Researcher: The target is methionine--tRNA ligase, possibly just one domain of it: MPLPEINLEDFQKIDLRVGEILAVERLEGTNKLLVLQVNLGDEERTLVAGLAPYYSPEEMVGKKIIVLANLKPANIRGIKSQGMLLAADDGQGTVSFLTLNRDMPPGSKVR

The starting antibody Fv, numbered sequentially along each chain, is: VH: DVQLQESGPSLVKPSQTLSLTCSVTGDSIKYQGWSWIRKFPGNRLEYMGYVNRYGKTYYNPSLKSRISITRDTSKNQYYLDLNSVTTEDTATYYCANQTKGYWGQGTLVTVSA VL: DIVLTQSPATLSVTPGNSVSLSCRASQSVFLTLHWYQQKSHESPRLLIKYANRLESGIPSRFSGSGSGTDFTLSINSVETEDFGMYFCQQRLVENYTFGGGTKLEIK

A model of the two together, with the target as the first chain:
Amino acid sequence: MPLPEINLEDFQKIDLRVGEILAVERLEGTNKLLVLQVNLGDEERTLVAGLAPYYSPEEMVGKKIIVLANLKPANIRGIKSQGMLLAADDGQGTVSFLTLNRDMPPGSKVR
Amino acid sequence: DVQLQESGPSLVKPSQTLSLTCSVTGDSIKYQGWSWIRKFPGNRLEYMGYVNRYGKTYYNPSLKSRISITRDTSKNQYYLDLNSVTTEDTATYYCANQTKGYWGQGTLVTVSA
Amino acid sequence: DIVLTQSPATLSVTPGNSVSLSCRASQSVFLTLHWYQQKSHESPRLLIKYANRLESGIPSRFSGSGSGTDFTLSINSVETEDFGMYFCQQRLVENYTFGGGTKLEIK
């Protein structure tokens, strides 16, 4: 089912930024959740992401990600998640987080 | 070089509002988060709150009814207002950007009659 | 609030000896535990971020360890310039809190 068309102005309301993963831990008591500390250049944030089945904490540290920075915070298992990491999902059990073909500084605007 | 400088009164009477300014040079405050932190006599630190890049604030629950943090991006300044002060609000007040590790030198504010 | 309890409150040490300072959180803060030094009449100086990452320009005699609720700052071979206050801070989400501090003083 296709989503309706949007105007460029609608997309421009979305604040997407390059983030750098600073620290990752599994959220104990869950099978799917990781708690991430993310550098957005001018601020650092805590994000909760359902990436534990697909990634180890060790391989994620230092990686660049794309963050939806102006999403209203969500309370996930008692932790206020301050944005959302973008990931691709093939619907077949594979999830891959978005990154950059060429490196960019944390906080870089995605357009 | 980024510099933060607190300014405002060094003496405030009980029941008045403590108003401080943080002036920032060498970087724009518009797209960053900015904090107020205070140090009491006896070396206890308290995080008071911050204003984020969207202009939204977070306040320490112990201060929530008395504190206001605002900013003026055209002047590259942000502000602390603490209402209804008592002698227990005597402290050194710091402005800071904790993500980037910038701190002002601090300003001592004494609350006494 | 997440309460951080630092111990000991005061630690007396002869220069050249090593010390460890404790910070315990009332609930898990994961790795979002940071250590600051504050000398008299100075602003706090960040030493260690994210439990164990030494900040640029900080001597390698400083190190940090721990995760979750129990954290340690270690100073190997204390120098006279190291005396002062040490604070831990958690920055998990928004309501950031400091520990009560440990005073490191000359024995």
């Amino acid at each position: 089912m296709p989503l309706p068309e949007i105007n460029l102005e609608d997309f421009q309301k979305i604040d997407l930024r390059v983030g750098e993963i600073l620290a990752v831990e599994r959220l104990e008591g869950t099978n799917k959740l990781l708690v991430l500390q993310v550098n957005l250049g001018d601020e650092e944030r805590t994000l909760v992401a359902g990436l534990a089945p697909y990634y180890s904490p060790e391989e994620m540290v230092g990686k660049k990600i794309i963050v939806l920075a102006n999403l209203k915070p969500a309370n996930i298992r008692g932790i206020k998640s301050q944005g959302m990491l973008l990931a691709a999902d093939d619907g077949q059990g594979t999830v891959s987080f978005l990154t950059l073909n060429r490196d960019m500084p944390p906080g870089s605007k995605v357009r | 070089d980024v510099q933060l400088q607190e300014s405002g009164p060094s003496l405030v009477k009980p029941s008045q509002t403590l108003s401080l300014t943080c002036s920032v040079t060498g970087d724009s405050i518009k797209y960053q988060g900015w904090s107020w932190i205070r140090k009491f006599p006896g070396n206890r630190l308290e995080y008071m709150g911050y204003v984020n890049r969207y202009g939204k604030t977070y306040y320490n629950p112990s201060l929530k009814s008395r504190i206001s943090i605002t900013r003026d991006t055209s002047k590259n300044q942000y502000y602390l207002d603490l209402n209804s002060v008592t002698t227990e609000d005597t402290a050194t007040y710091y402005c800071a950007n904790q993500t980037k590790g910038y701190w002002g030198q601090g300003t001592l504010v004494t609350v006494s009659a | 609030d997440i309460v951080l309890t630092q111990s000991p409150a005061t630690l007396s040490v002869t220069p050249g000896n090593s010390v460890s300072l404790s910070c315990r959180a009332s609930q898990s803060v994961f790795l979002t535990l940071h250590w600051y030094q504050q000398k008299s009449h100075e602003s706090p100086r960040l030493l260690i971020k994210y439990a164990n990452r030494l900040e640029s320009g900080i001597p390698s005699r400083f190190s940090g360890s721990g995760s979750g609720t129990d954290f340690t700052l270690s100073i190997n071979s204390v120098e006279t310039e190291d005396f002062g206050m040490y604070f831990c801070q958690q920055r998990l989400v928004e309501n950031y809190t400091f520990g009560g501090g440990t005073k490191l003083e000359i024995k």

How does it sit?

Modeller: Every structure and binding effect described here is a computed prediction, not a measurement. The heavy chain meets the target's acidic D42, E43 and E44, and reaches D15 and N70. The light chain covers target L22, A23, L27, V35 and I79, and forms salt bridges from light R91 to E44 and light E94 to K80.

Researcher: The first mutant combines heavy T99V and light L31P. Heavy T99 rests against target E43 and E44, and light L31 against A23 and E25. What happens?

Modeller: Predicted binding is stronger, so this becomes the parent sequence. The pose shifts: heavy V99 lies against D42 and E43, light P31 meets L22, A23 and Q37, and heavy Y50 gains a hydrogen bond to E43, though light F30 loses contacts. The new seating may explain the gain, but neither edit can be credited alone.

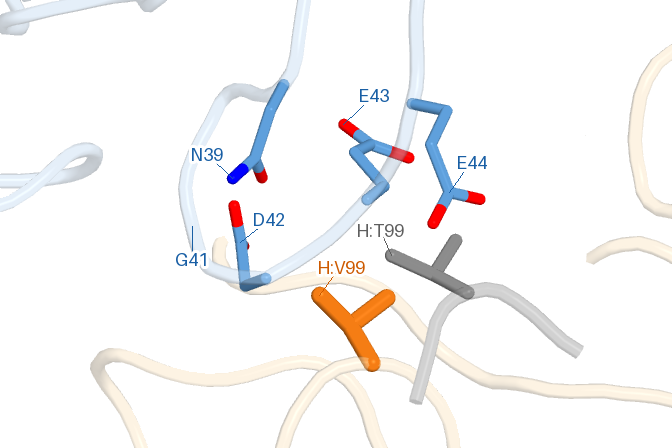
Heavy T99V beside target D42, E43 and E44, with the old side chain gray, the new one orange and target residues blue. Here and below, any dashes link polar atoms that lie close in one sampled model; only those that persist from model to model count as bonds in the text.

Researcher: What about heavy Y31A with heavy Y54N? Y31 only grazes target D42, while Y54 hydrogen-bonds to D15 and touches N70.

Modeller: The mutant comes out ahead in the prediction, and both edits are kept. A31 and N54 hardly reach the target, but heavy N52 gains a hydrogen bond to E43, and heavy R53 to the L40 backbone. Removing bulky rings may let CDR-H2 settle closer.

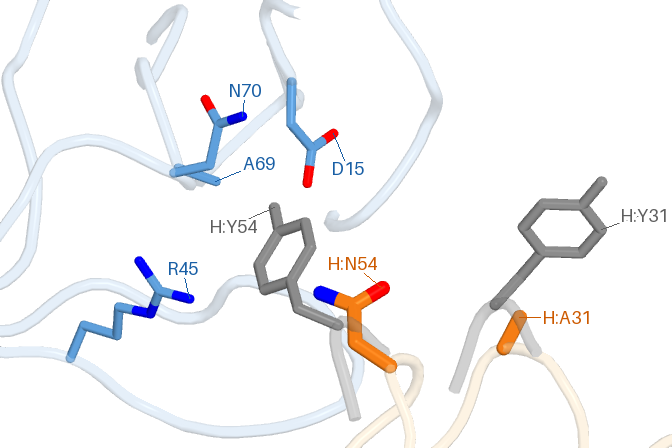
Heavy Y54N and Y31A with target D15, A69 and N70.

Researcher: And light T32N with light R53Q? T32 sits against target Q37, and this R53 now forms a salt bridge with E20.

Modeller: Predicted binding is much weaker, so the parent sequence stays. No reliable pose emerges. Losing the charge or reshaping the side chain beside Q37 could be responsible.

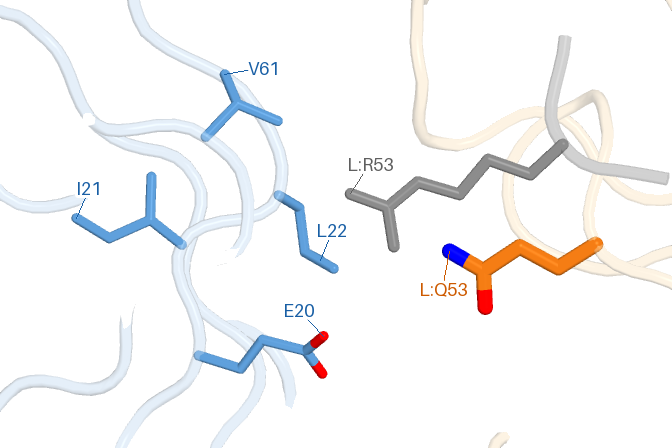
Light R53Q near target E20 and L22.

Researcher: Suppose we take heavy A31Y and heavy N54T, where the current residues just brush target D42 and D15, respectively.

Modeller: That is predicted to destabilize the complex, and neither edit is kept. Y31 skims G41 and D42, and T54 makes no lasting contact. The ring seems to add bulk for little return, though such faint contacts explain little.

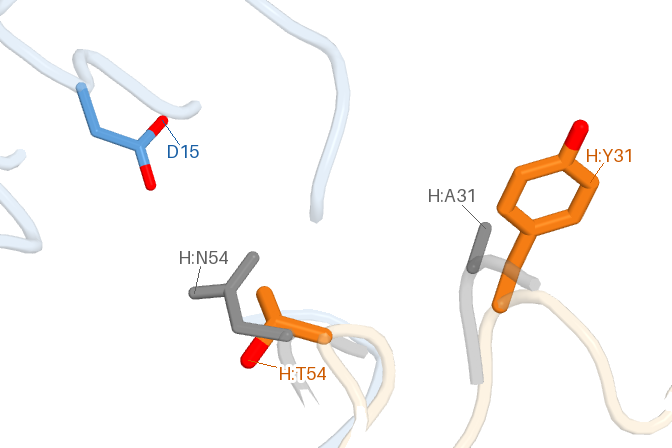
Heavy A31Y and N54T with target D15.

Researcher: Next are heavy R53D and light T32H. Light T32 touches target Q37. Heavy R53 lies against R17 despite their like charges, forms a salt bridge with D42, and hydrogen-bonds to D42 and the L40 backbone.

Modeller: This mutant falls far behind in the prediction and is dropped. Its placement is uncertain. Aspartate would plausibly repel D42, and histidine might crowd Q37.

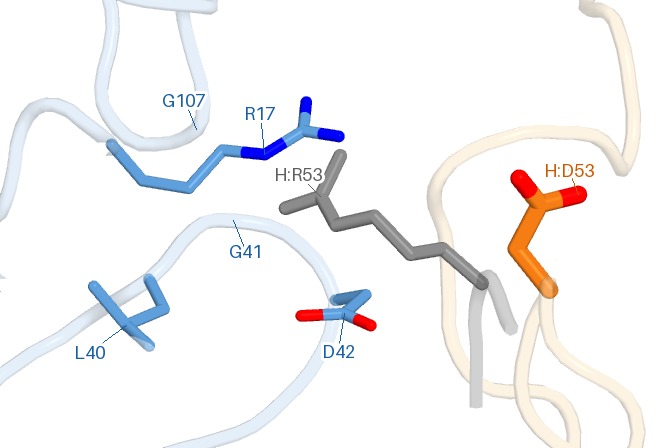
Heavy R53D, laid onto the earlier design's pose, near target R17, L40 and D42.

Researcher: How about heavy A31Y with heavy V99T? A31 grazes target D42, and V99 now lies along G41, D42 and E43.

Modeller: Predicted binding is weaker, leaving the parent sequence in place. T99 hydrogen-bonds to the G41 backbone but loses E43, while Y31 only skims R17 and D42. Nonpolar packing may matter more than that hydrogen bond, although the restored tyrosine could also be the cost.

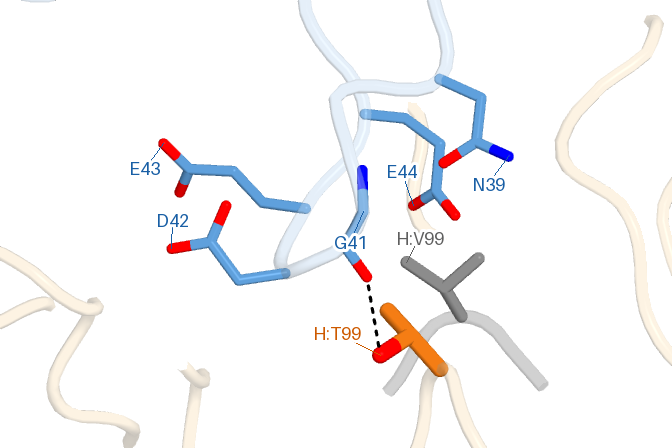
Heavy V99T beside target G41, D42 and E43.

Researcher: What of light P31L with light L92F? P31 now rests on target A23, and L92 has only a glancing contact with Q37.

Modeller: Together they are predicted to stabilize the complex, giving a new parent sequence. L31 covers A23 and E25, F92 brushes Q37, T46 and I79, and light F30 gains L27 and I79. Light R53 loses its bridge to E20, so that bridge looks dispensable. Better hydrophobic packing is the likely gain. Since leucine is back, the earlier proline was evidently not essential.

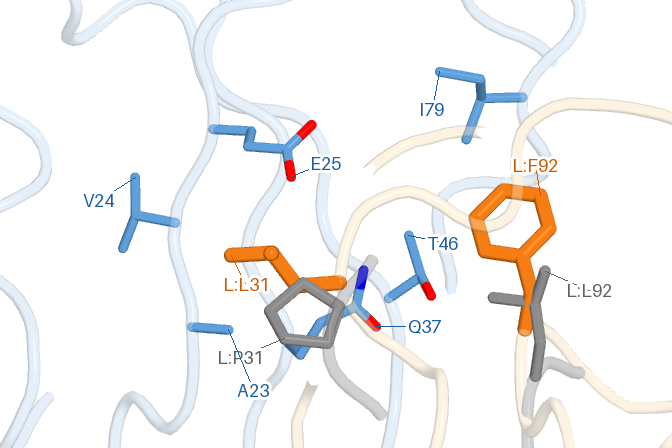
Light P31L and L92F with target A23, E25, Q37, T46 and I79.

Researcher: Consider heavy N52K and light F30M. N52 hydrogen-bonds to target E43, and F30 nestles among E25, L27, V35 and I79.

Modeller: Predicted binding is far weaker, and both are discarded. K52 forms a salt bridge with E43 but approaches the positive R45, and heavy Y50 loses E43. M30 keeps only E25 and V35. The new charge pair probably cannot make up for disrupted hydrogen bonds and thinner packing.

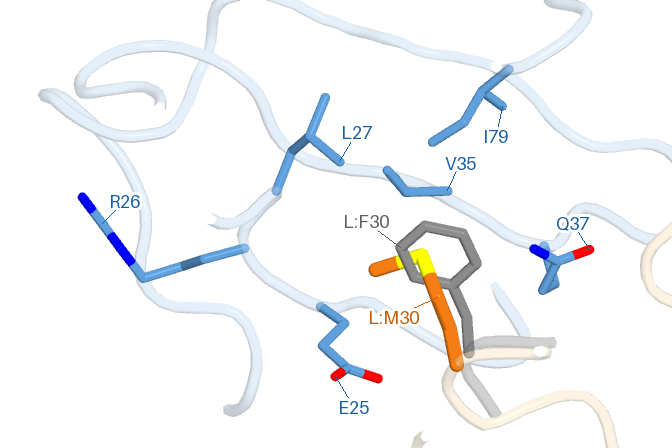
Light F30M near target E25, L27, V35 and I79.

Researcher: And light F92L with light V93T? F92 lightly touches target Q37, T46 and I79, while V93 leans on K80.

Modeller: The mutant comes out behind in the prediction and is set aside. The L92 backbone hydrogen-bonds to T46 and light E94 to Q82, but T93 has no steady partner and light L31 loses E25. Nonpolar contact appears more valuable here than those bonds.

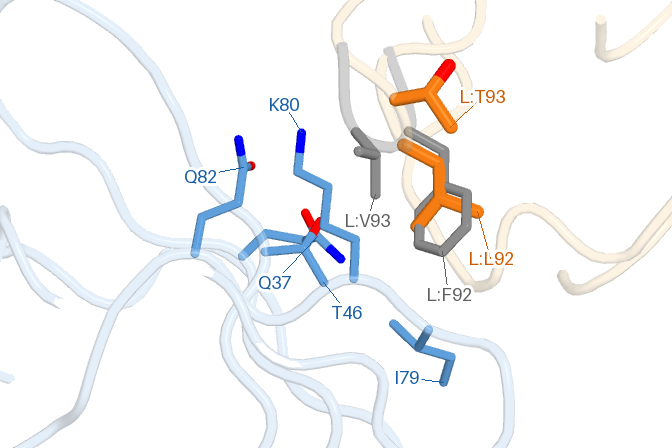
Light F92L and V93T with target Q37, T46, I79 and K80.

Researcher: What happens with heavy Y50A and heavy R53H? Y50 lies against target E43 and hydrogen-bonds to it, and R53 holds L40 and D42.

Modeller: They are predicted to destabilize the complex greatly, so the parent sequence stands. No dependable arrangement is found. Alanine lacks the ring and hydroxyl, and histidine is shorter than arginine and mostly neutral, so both holds may fail.

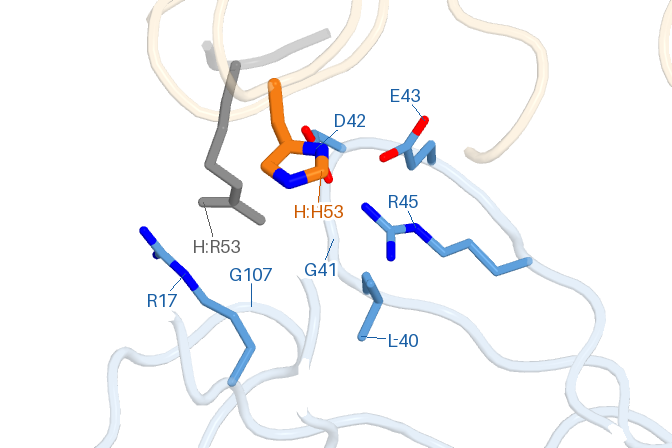
Heavy R53H, laid onto the earlier design's pose, near target R17, L40, D42 and E43.

Researcher: Then heavy R53Y with light F30L, changing the partner of target D42 and the ring against L27, V35 and I79?

Modeller: Predicted binding is much weaker, and neither is retained. With the pose unresolved, I can only infer that tyrosine forfeits the salt bridge and leucine covers less of the hydrophobic patch.

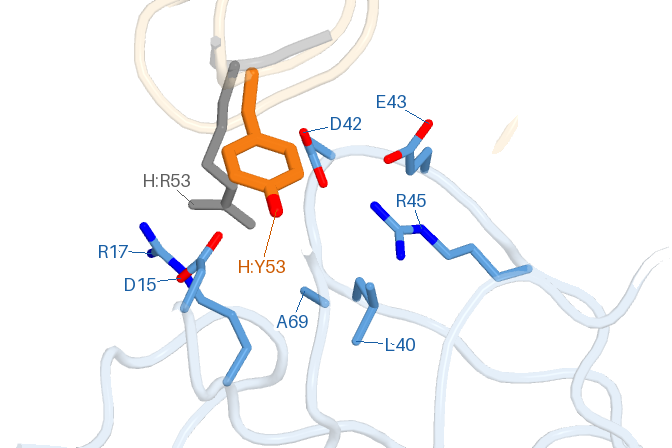
Heavy R53Y, laid onto the earlier design's pose, near target R17, L40 and D42.

Researcher: How do heavy G33Y and heavy R53I fare? G33 makes a backbone-to-backbone hydrogen bond with target D42, the residue R53 also grips.

Modeller: They land far behind in the prediction and are not carried forward. The binder has no clear placement. A ring replacing glycine could obstruct the close backbone approach, and isoleucine cannot pair with a carboxylate.

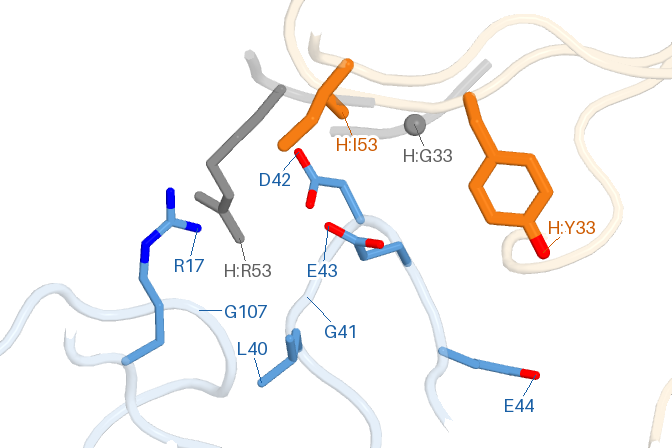
Heavy R53I and G33Y with target L40, G41, D42 and E43.

Researcher: What if heavy R53Y comes with light R91K? These arginines form salt bridges with target D42 and E44, respectively.

Modeller: The parent sequence stays, because predicted binding is far weaker. K91 preserves the E44 bridge, and light K49 adds another. Y53 still touches R17 and D42 but loses the salt bridge and the L40 hydrogen bond, and heavy N52 releases E43. That points toward the heavy edit, without isolating it.

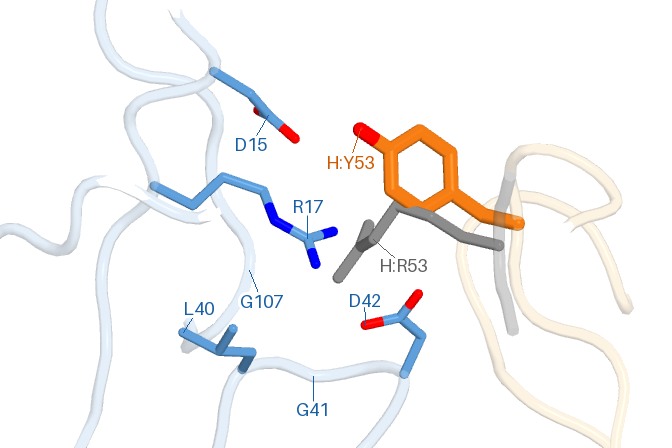
Heavy R53Y beside target R17, L40 and D42.

Researcher: And heavy R53H with light L31M? R53 engages target R17, L40 and D42, while L31 covers A23 and E25.

Modeller: This is predicted to destabilize the complex severely, and it is dropped. M31 keeps both contacts and adds a backbone hydrogen bond to E25, though light Y50 loses A23. H53 hydrogen-bonds to D42 but lacks the salt bridge and the reach to L40, probably the greater loss.

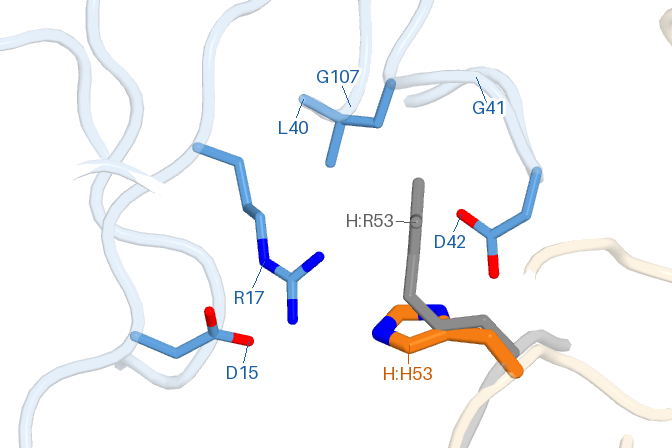
Heavy R53H beside target R17, L40 and D42.

Researcher: What about heavy Y50L with light Y50R? The heavy tyrosine hydrogen-bonds to target E43. The light one hydrogen-bonds to E44 and spreads over L22, A23 and Q37.

Modeller: The mutant trails far behind in the prediction, so the parent sequence is unchanged. Its pose cannot be trusted. Leucine has no hydroxyl for E43, and arginine, though attracted to glutamate, may replace the ring's packing poorly.

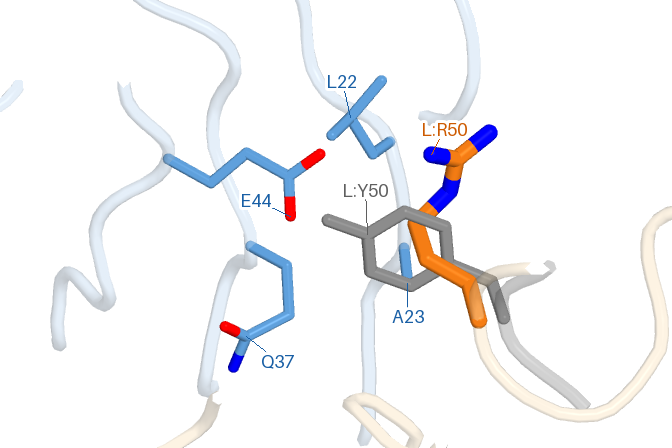
Light Y50R near target L22, A23, Q37 and E44.

Researcher: Which design is best overall?

Modeller: The one carrying heavy Y31A, Y54N and T99V with light L92F. Its predicted binding is much stronger than the start's, and its interface is confidently modelled: VH: DVQLQESGPSLVKPSQTLSLTCSVTGDSIKAQGWSWIRKFPGNRLEYMGYVNRNGKTYYNPSLKSRISITRDTSKNQYYLDLNSVTTEDTATYYCANQVKGYWGQGTLVTVSA VL: DIVLTQSPATLSVTPGNSVSLSCRASQSVFLTLHWYQQKSHESPRLLIKYANRLESGIPSRFSGSGSGTDFTLSINSVETEDFGMYFCQQRFVENYTFGGGTKLEIK

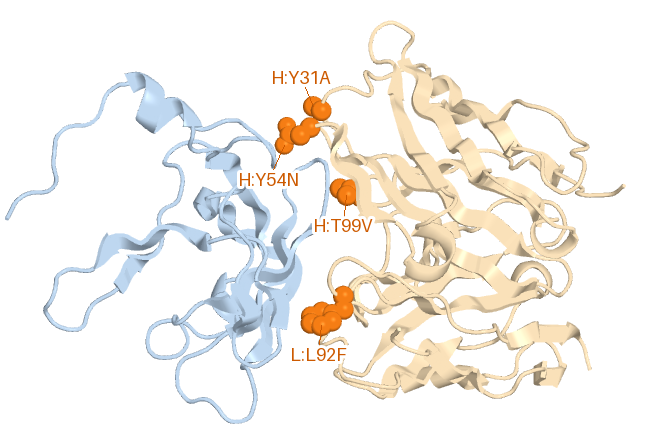
The whole final complex, with the target pale blue, the binder pale orange and side chains that differ from the start as orange spheres.

Researcher: So what does this target want?

Modeller: The predictions favor a close fit around target D42, E43 and E44. D42 takes arginine at heavy 53 and the backbone of glycine at heavy 33. E43 takes hydrogen bonds from heavy Y50 and N52, E44 pairs with light Y50 and R91, and heavy V99 lies against both glutamates.

Elsewhere they favor nonpolar cover: light F30 on L27, V35 and I79, light L31 on A23, light F92 at the edge, and light V93 on K80 beside the E94 salt bridge. Light T32 suits Q37, and heavy A31 and N54 do well with little contact.

They argue against replacing heavy R53, removing the contacting aromatic rings, adding bulk at heavy 31 or 33, or trading packing for a stray polar bond. Because edits came in pairs, each single-position preference remains an inference.